# Nanobody mutations at the surface of glyceraldehyde 3-phosphate phosphatase

The target is glyceraldehyde 3-phosphate phosphatase from *Methanothermobacter thermautotrophicus*.

Target sequence: MLKAVFFDIDDTLYDTSGFAKLARKAALNVMIDAGLPLTQEEAYKLLREIISEKGSNYDRHFNVLTKTVFGEEKPLLIALGMITYHNVKFALLRPFPNTTSTLIDLKSKGYRLGVISNGITIKQWEKLIRLGIHHFFDEVVTSDEVGFEKPNIRIFEEALRRMGCKPERSVMVGNKFNEDILGATNAGMSAILVNSELTEAERDHVEKNGLDVTVIDDISQLKEIL

Starting nanobody, numbered sequentially: EVQLVESGGGLVQPGGSLRLSCAASGFRFSIFRMSWVRQAPGKGLEWVATIISSRNATDYVDSVKGRFTISRDNAKKSLYLQMNSLRAEDTAVYYCARRRILGGFFDYRGQGTLVTVSS

The two are predicted to dock like this:
Amino acid sequence: MLKAVFFDIDDTLYDTSGFAKLARKAALNVMIDAGLPLTQEEAYKLLREIISEKGSNYDRHFNVLTKTVFGEEKPLLIALGMITYHNVKFALLRPFPNTTSTLIDLKSKGYRLGVISNGITIKQWEKLIRLGIHHFFDEVVTSDEVGFEKPNIRIFEEALRRMGCKPERSVMVGNKFNEDILGATNAGMSAILVNSELTEAERDHVEKNGLDVTVIDDISQLKEIL
Amino acid sequence: EVQLVESGGGLVQPGGSLRLSCAASGFRFSIFRMSWVRQAPGKGLEWVATIISSRNATDYVDSVKGRFTISRDNAKKSLYLQMNSLRAEDTAVYYCARRRILGGFFDYRGQGTLVTVSS
């Protein structure tokens, strides 16, 4: 019987949030040095407000920032910010401790490994390659490719189909309750929440509905429970 | 070292009740699914009930459904089986067992506690 483990990428296999913060601060410092008339604290606060409003996947945050400050977009500052952000983010990119050893362990146990990610297909592959872990995955399924984002059941069903695994023989590992955990359990899979905690309301929902959800602190704990 | 210690077994008349307990130590109890399995005299192991790490995700073998209730207390690292309306065919050694999420068998079990249902 085939068994499958599916992963989200960001904040599940590597520390996206911590690296993004450092990369954003570096980008803002370069923009300030080039003429953005804010302190770092002011610039970071404004950038966080823009991210909160537009979402972290919005690709024009620096455009909005300069438009807010100057009344118009400033192409030089935007370009400096974007290049610096990407350069710093890629320089810091590495898996969580024990990600690689955990993937090795699961493969040695005969699991098929997959990715289910919301995002642009080429960018998700780029992440996996830069992290040095792309070789572990038998299937990489992206919302861009499939046309449906998590938690929509159809991206999970497509991932199961490509893997050739039944939902009851499969588990989704992710850090976001709505996208990863609810999406997977609605598709009939087991779900593991990692690097995050359930809110009181989320815990009550899981218990009331008898959802197959396990919460772990660290990816290495998969070696014990799978 | 992983330890599972069952207690609460004994002799009871048909229709009676017993509550089994299992004390767990040496591992992070709250992240494992746990089961009760039993072995009647001269028989193989039979799965009885499983509880997932959440308290309300439970499943039972048909023969005990409605009569047995599995529960857990993660703070006390304890697993329980409330057995009501006991029948002679429930006579068995009952074992507390630890399971992996997608595994087909138990990786650890205790020494068991004997339940005898007899007039």

All structures and effects on binding are computed predictions, presumably reasonable but not measured.

## The nonpolar contacts of the three loops

The mutations I31->D/I52->M/L102->F are predicted to render the binder far less potent at binding the target. Originally, I31 rests against target I216, Q221 and I225, I52 against target D212, and L102 against a patch including target Y111, V171 and L226. The mutant cannot be placed reliably, so its contacts are unknown. A charge beside two isoleucines is one plausible liability.

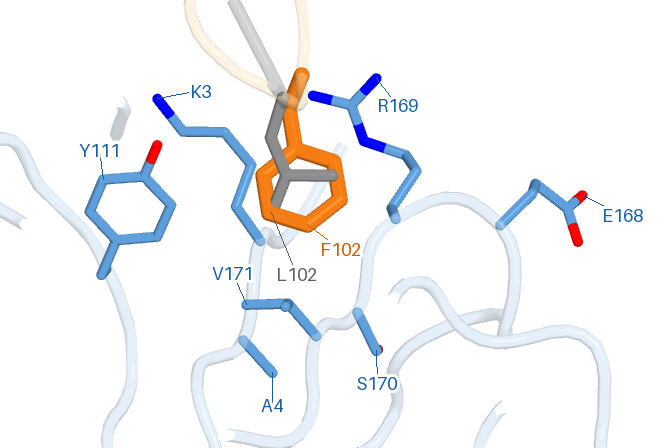
L102->F near target K3, Y111, R169 and V171, with the old side chain gray, the new one orange and target residues blue. In every panel, a dashed line is a polar contact in that particular model; the discussion ignores those that don't recur across predictions.

It would seem that I31->Y/A57->N/I101->Y leaves predicted affinity lower. Y31 gains hydrogen bonds to target D217 but loses I225, and N57 only grazes target G210. Y101 keeps the backbone bond to target I225 and adds hydrogen bonds to D212 and T214, yet no longer packs against I192 or I225. The polar gains may not repay the lost hydrophobic contact.

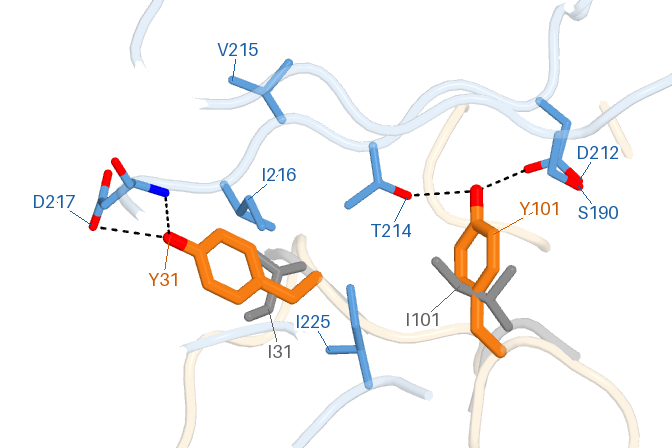
I101->Y and I31->Y with target D212, T214, D217 and I225.

Relative to the running best, still the starting design, S53->P/R55->P/R100->K makes the modelled interaction far weaker. Beforehand, S53 hydrogen-bonds to target V213 and T214, R55 pairs with target E207, and R100 binds the backbone of target K223, E224 and L226. No dependable arrangement emerges for the mutant. Proline cannot donate hydrogen bonds, and two may distort CDR2, although their effect is not isolated.

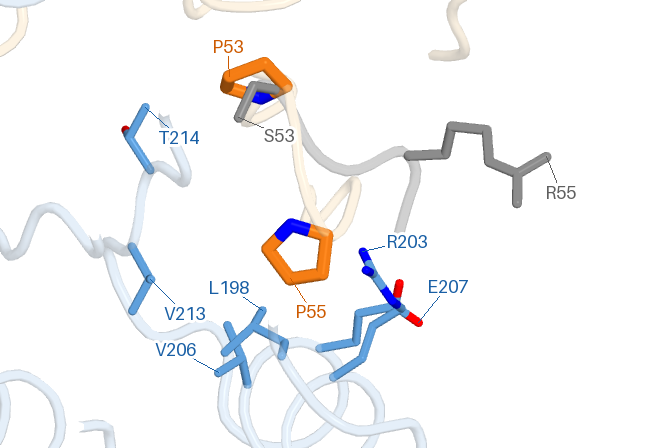
R55->P and S53->P near target E207, V213 and T214, with the old binder laid onto the new pose.

In the prediction, S54->M/N56->H/I101->W renders the binder less potent. M54 turns glancing contacts into packing against target L198, V206 and V213, and H56 spreads from target E207 to V206 and G210, but binder R55 loses its salt bridge. W101 gives up packing against target I192 and I225 for the patch that binder L102 uses, suggesting that the indole is too large for the isoleucine's site.

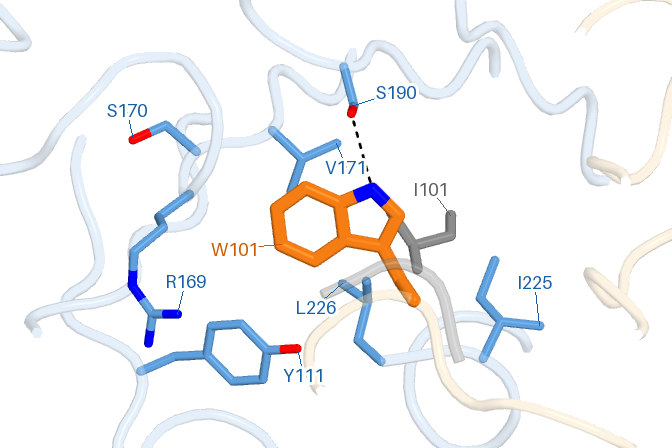
I101->W among target Y111, R169, V171, S190 and L226.

## Polar contacts around target D212 and R169

Predicted affinity would seem slightly higher with R28->K/R33->Y/G103->Q, which becomes the running best. K28 preserves the salt bridge to target D217, Y33 replaces a salt bridge to target D212 with a hydrogen bond, and Q103 hydrogen-bonds to target Y111 where glycine had no lasting partner. Binder I31 and S53 also settle against target T214, and binder S54 bonds to the backbone of target L211. No single mutation can be credited.

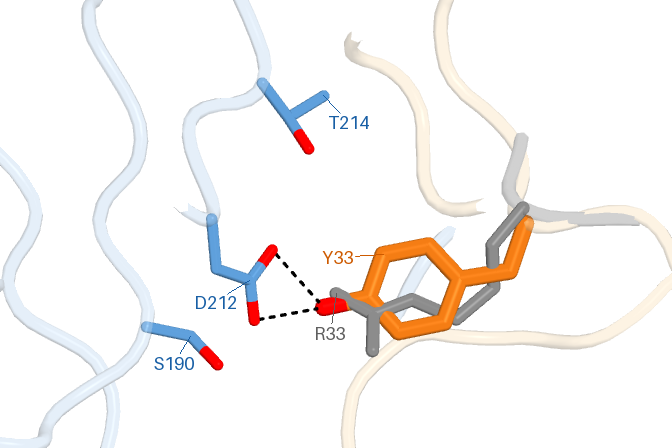
R33->Y beside target S190, D212 and T214.

Relative to the running best, S53->T/G104->D/F105->Y makes the predicted interaction stronger, and all three mutations are carried forward. T53 retains serine's hydroxyl and its contacts with target T214, and recovers a hydrogen bond to the V213 backbone. D104 creates a salt bridge with target R169, while binder Q103 gains a bond to target K3. Position 105 has no persistent contact before or after, so the other two mutations are the likelier contributors.

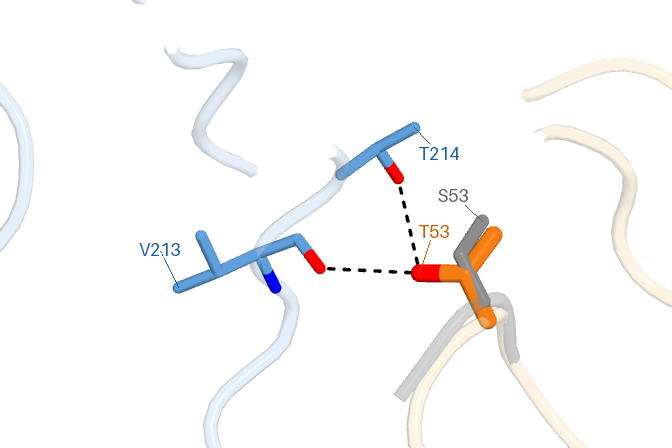
S53->T beside target V213 and T214.

The single mutation I52->M is expected to render the binder more potent, and it joins the running best. Both side chains lie against target D212, but binder Y33 now packs there too, while binder A57 eases away from target G210. The flexible, unbranched methionine may let the tyrosine fit more closely. Its presence in the first mutant now points suspicion at the accompanying D31 or F102.

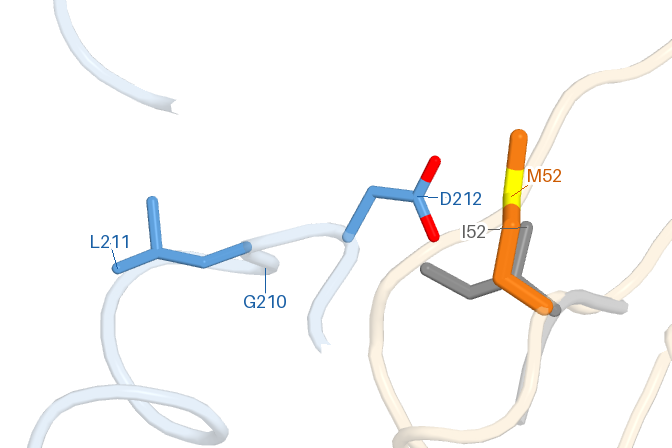
I52->M beside target G210, L211 and D212.

It would seem that I31->L/M52->K/A57->S leaves computed affinity about where it was, and the mutations are not kept. K52 adds a salt bridge to target D212, and S57 a hydrogen bond to the backbone of target G210. However, L31 loses target T214 and Q221, and binder Y33 loses its bond to target S190 and its packing against D212. Gains and losses may cancel.

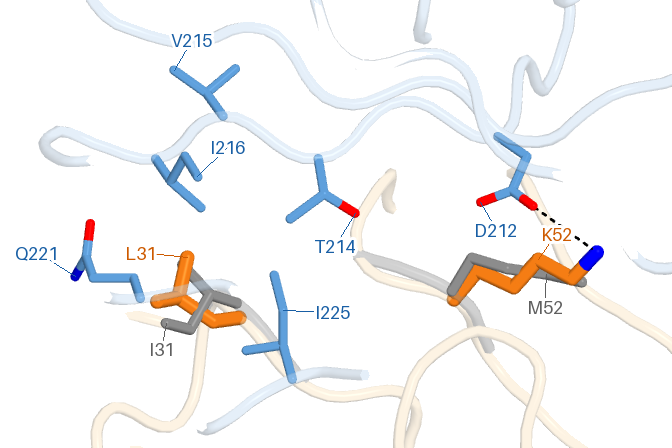
I31->L and M52->K with target D212, T214, I216 and I225.

## The target's C-terminal segment and adjoining loops

Compared with the running best, K28->H makes the modelled interaction neither appreciably stronger nor weaker, so K28 stays. The salt bridge with target D217 gives way to a hydrogen bond with target Q221. A polar contact apparently serves about as well here as a charge pair.

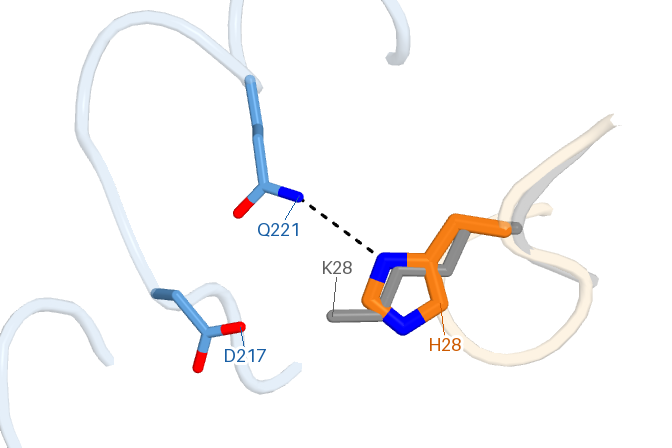
K28->H near target D217 and Q221.

F32->N/T53->Y/I101->N is predicted to render the binder far less potent. It removes the ring lying against target E224 and I225, crowds the small hydroxyl site at target V213 and T214, and puts an amide where isoleucine met target I192, I225 and L226. Any of these could be costly, but the mutant's placement is too uncertain to show which.

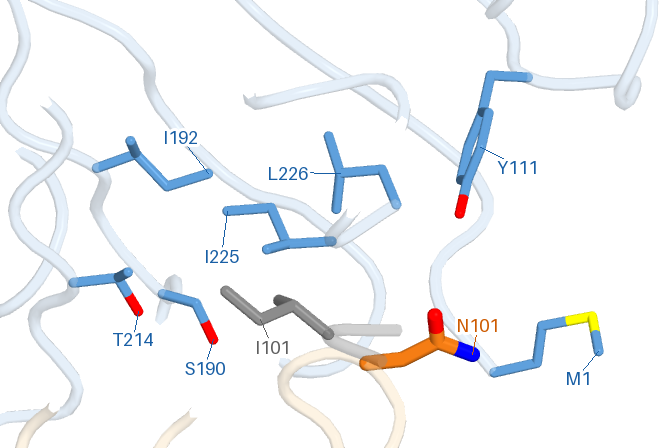
I101->N with target I192, T214, I225 and L226.

It would seem that M52->G/A57->G/R99->Q leaves predicted affinity lower. G52 has no side chain to cover target D212, position 57 remains marginal, and position 99 has no stable target partner in either form. Binder L102 and Q103 also lose target L226 and K3, respectively. The missing methionine is a plausible cause, though an indirect effect of Q99 on CDR3 is possible.

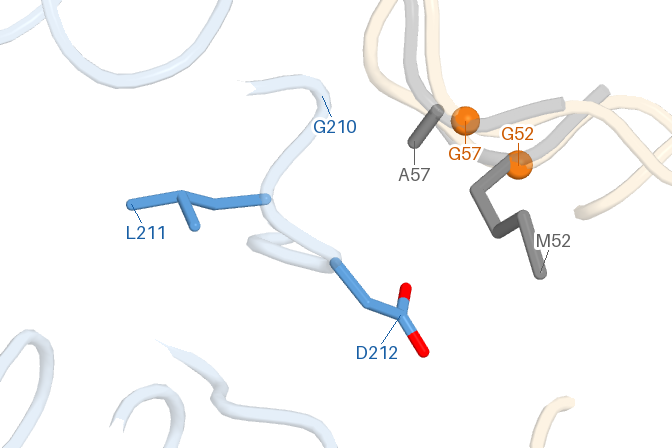
A57->G and M52->G beside target G210, L211 and D212.

Relative to the running best, M52->R/L102->W/Q103->L makes the computed interaction slightly weaker. R52 forms a salt bridge with target D212, and W102 covers leucine's patch while adding a hydrogen bond to target Y111. L103, however, cannot make glutamine's bonds to target K3 and Y111, and binder Y33 loses the same contacts as it does beside K52. These losses may narrowly outweigh the gains.

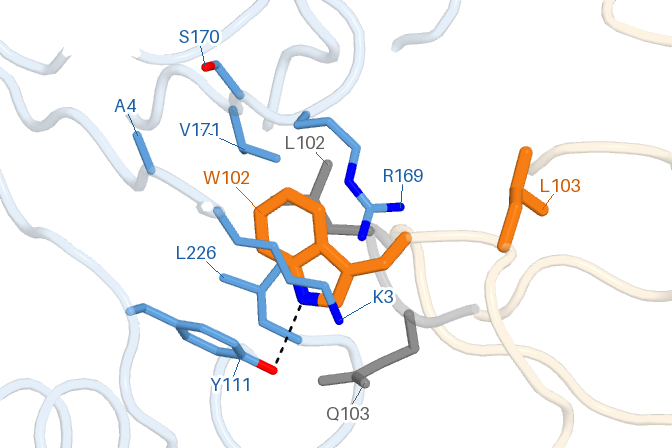
L102->W and Q103->L among target K3, Y111, R169 and L226.

According to the model, I31->L/A57->S/R100->L renders the binder less potent. L31 retains only target I216, while S57 bonds to the backbone of target G210. L100 still touches target I225 and L226 and removes a positive charge near target K109, but forfeits arginine's hydrogen bonds to the backbone of K223, E224 and L226. Engaging this helix end seems to matter more than relieving the repulsion.

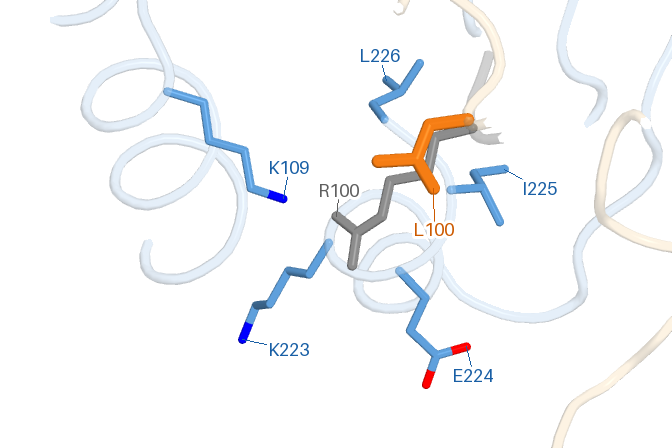
R100->L beside target K109 and K223 through L226.

Taken alone, A57->G would seem to leave predicted affinity where it was, and it is not adopted. Both residues merely brush target G210, and the loss of some contacts at binder I31 and Y33 has little apparent effect. The earlier decline with M52->G/A57->G/R99->Q therefore probably owes more to the other two mutations.

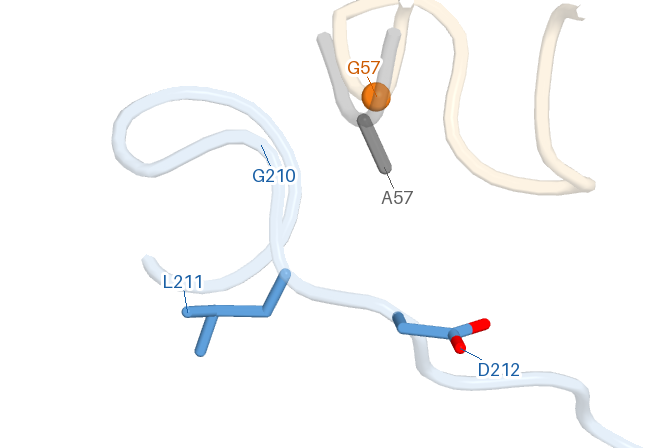
A57->G beside target G210, L211 and D212.

Against the running best, I31->L makes the predicted interaction neither stronger nor weaker, and I31 is retained. Leucine loses target T214 and Q221 but keeps I216 and I225, so the hydrophobic contacts appear sufficient. Since L31 and S57 have also appeared together without net cost, L100 is the likeliest liability in I31->L/A57->S/R100->L.

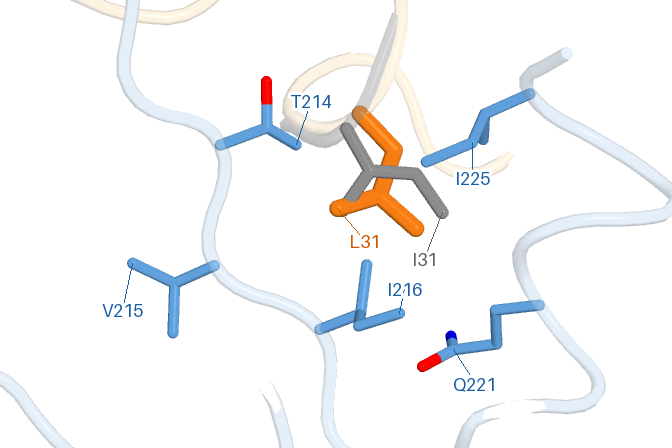
I31->L among target T214, I216, Q221 and I225.

## CDR3 against target I225 and L226

I31->L/I101->A/L102->Y is expected to render the binder far less potent. A101 keeps the backbone bond to target I225 but loses all of isoleucine's packing against I192, T214, I225 and L226. Y102 stays on leucine's patch and adds hydrogen bonds to target S170 and S190, while L31 scarcely reaches the target. Because L31 alone is tolerated, the vacated site at 101 is the most natural explanation, though Y102 may contribute.

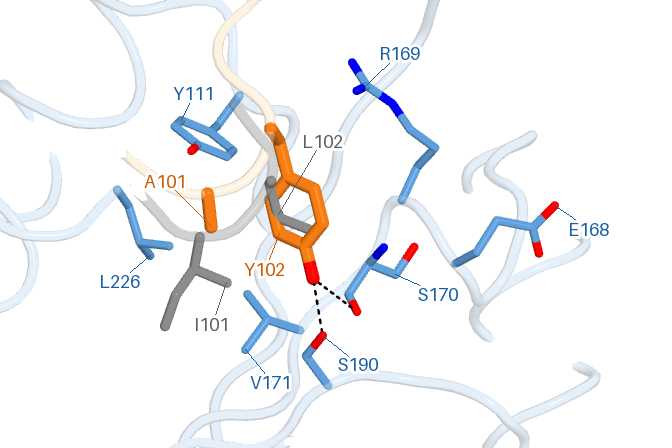
L102->Y and I101->A among target Y111, S170, S190 and L226.

It would seem that M52->K/N56->G/R100->K leaves modelled affinity about where it was, and the running best stands. K52 again gains a salt bridge to target D212 as binder Y33 loses contacts, and G56 largely releases target E207. K100 loses arginine's backbone hydrogen bonds but still lies along target E224, I225 and L226. Those bonds thus appear dispensable if a long, positive side chain remains at the helix end, which also implicates the prolines in S53->P/R55->P/R100->K.

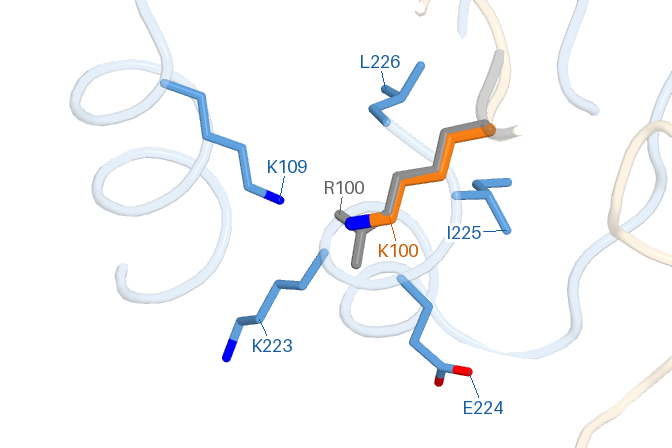
R100->K beside target K109 and K223 through L226.

Relative to the running best, F32->N/R100->Q/D104->Y makes the predicted interaction weaker. N32 trades aromatic packing for a hydrogen bond to target E224. Of arginine's bonds to the target backbone, the neutral Q100 keeps only that to E224, and Y104 touches target R169 without a salt bridge. Binder I31 also loses target T214 and I216. Reduced packing and lost charge may both contribute.

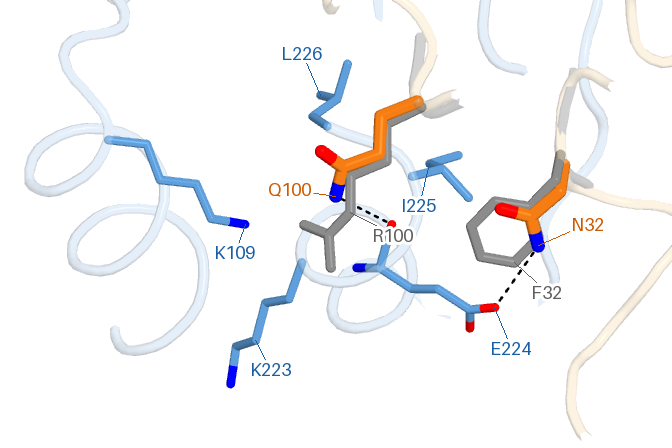
R100->Q and F32->N near target E224, I225 and L226.

## The interface as a whole

The best design overall carries R28->K/R33->Y/I52->M/S53->T/G103->Q/G104->D/F105->Y. It is predicted to bind far better than the starting nanobody, and its interface is modelled with confidence.

Final sequence: EVQLVESGGGLVQPGGSLRLSCAASGFKFSIFYMSWVRQAPGKGLEWVATIMTSRNATDYVDSVKGRFTISRDNAKKSLYLQMNSLRAEDTAVYYCARRRILQDYFDYRGQGTLVTVSS

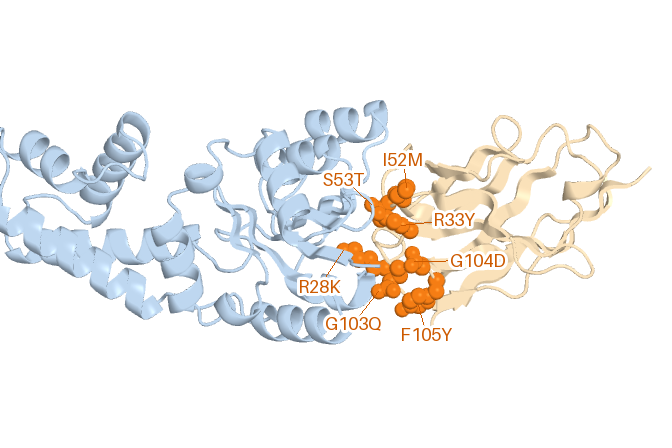
The final complex, with the target pale blue, the binder pale orange and side chains that differ from the start as orange spheres.

The predictions favor a hydrophobic center on the target's C-terminal residues. Binder I101 packs against target I192, I225 and L226, flanked by L102, F32 and an aliphatic residue at 31, either isoleucine or leucine. Every mutant replacing I101 or F32 fares worse, although none changes either alone. Position 100 appears to need a long, positive side chain, despite nearby target K109.

Around this center, the predictions favor M52, the only mutation beneficial in isolation, together with Y33 at target D212. They also favor a small hydroxyl residue at 53 for target V213 and T214, glutamine at 103 for target K3 and Y111, and an acid at 104 for target R169. Binder positions 28 and 57 are more permissive.

The changes to avoid, inferred from combined mutations, are prolines in CDR2, a charge at 31, glycine at 52, neutral residues at 100, and small, polar or aromatic replacements at 101. Extra hydrogen bonds are not predicted to compensate for lost packing at the center.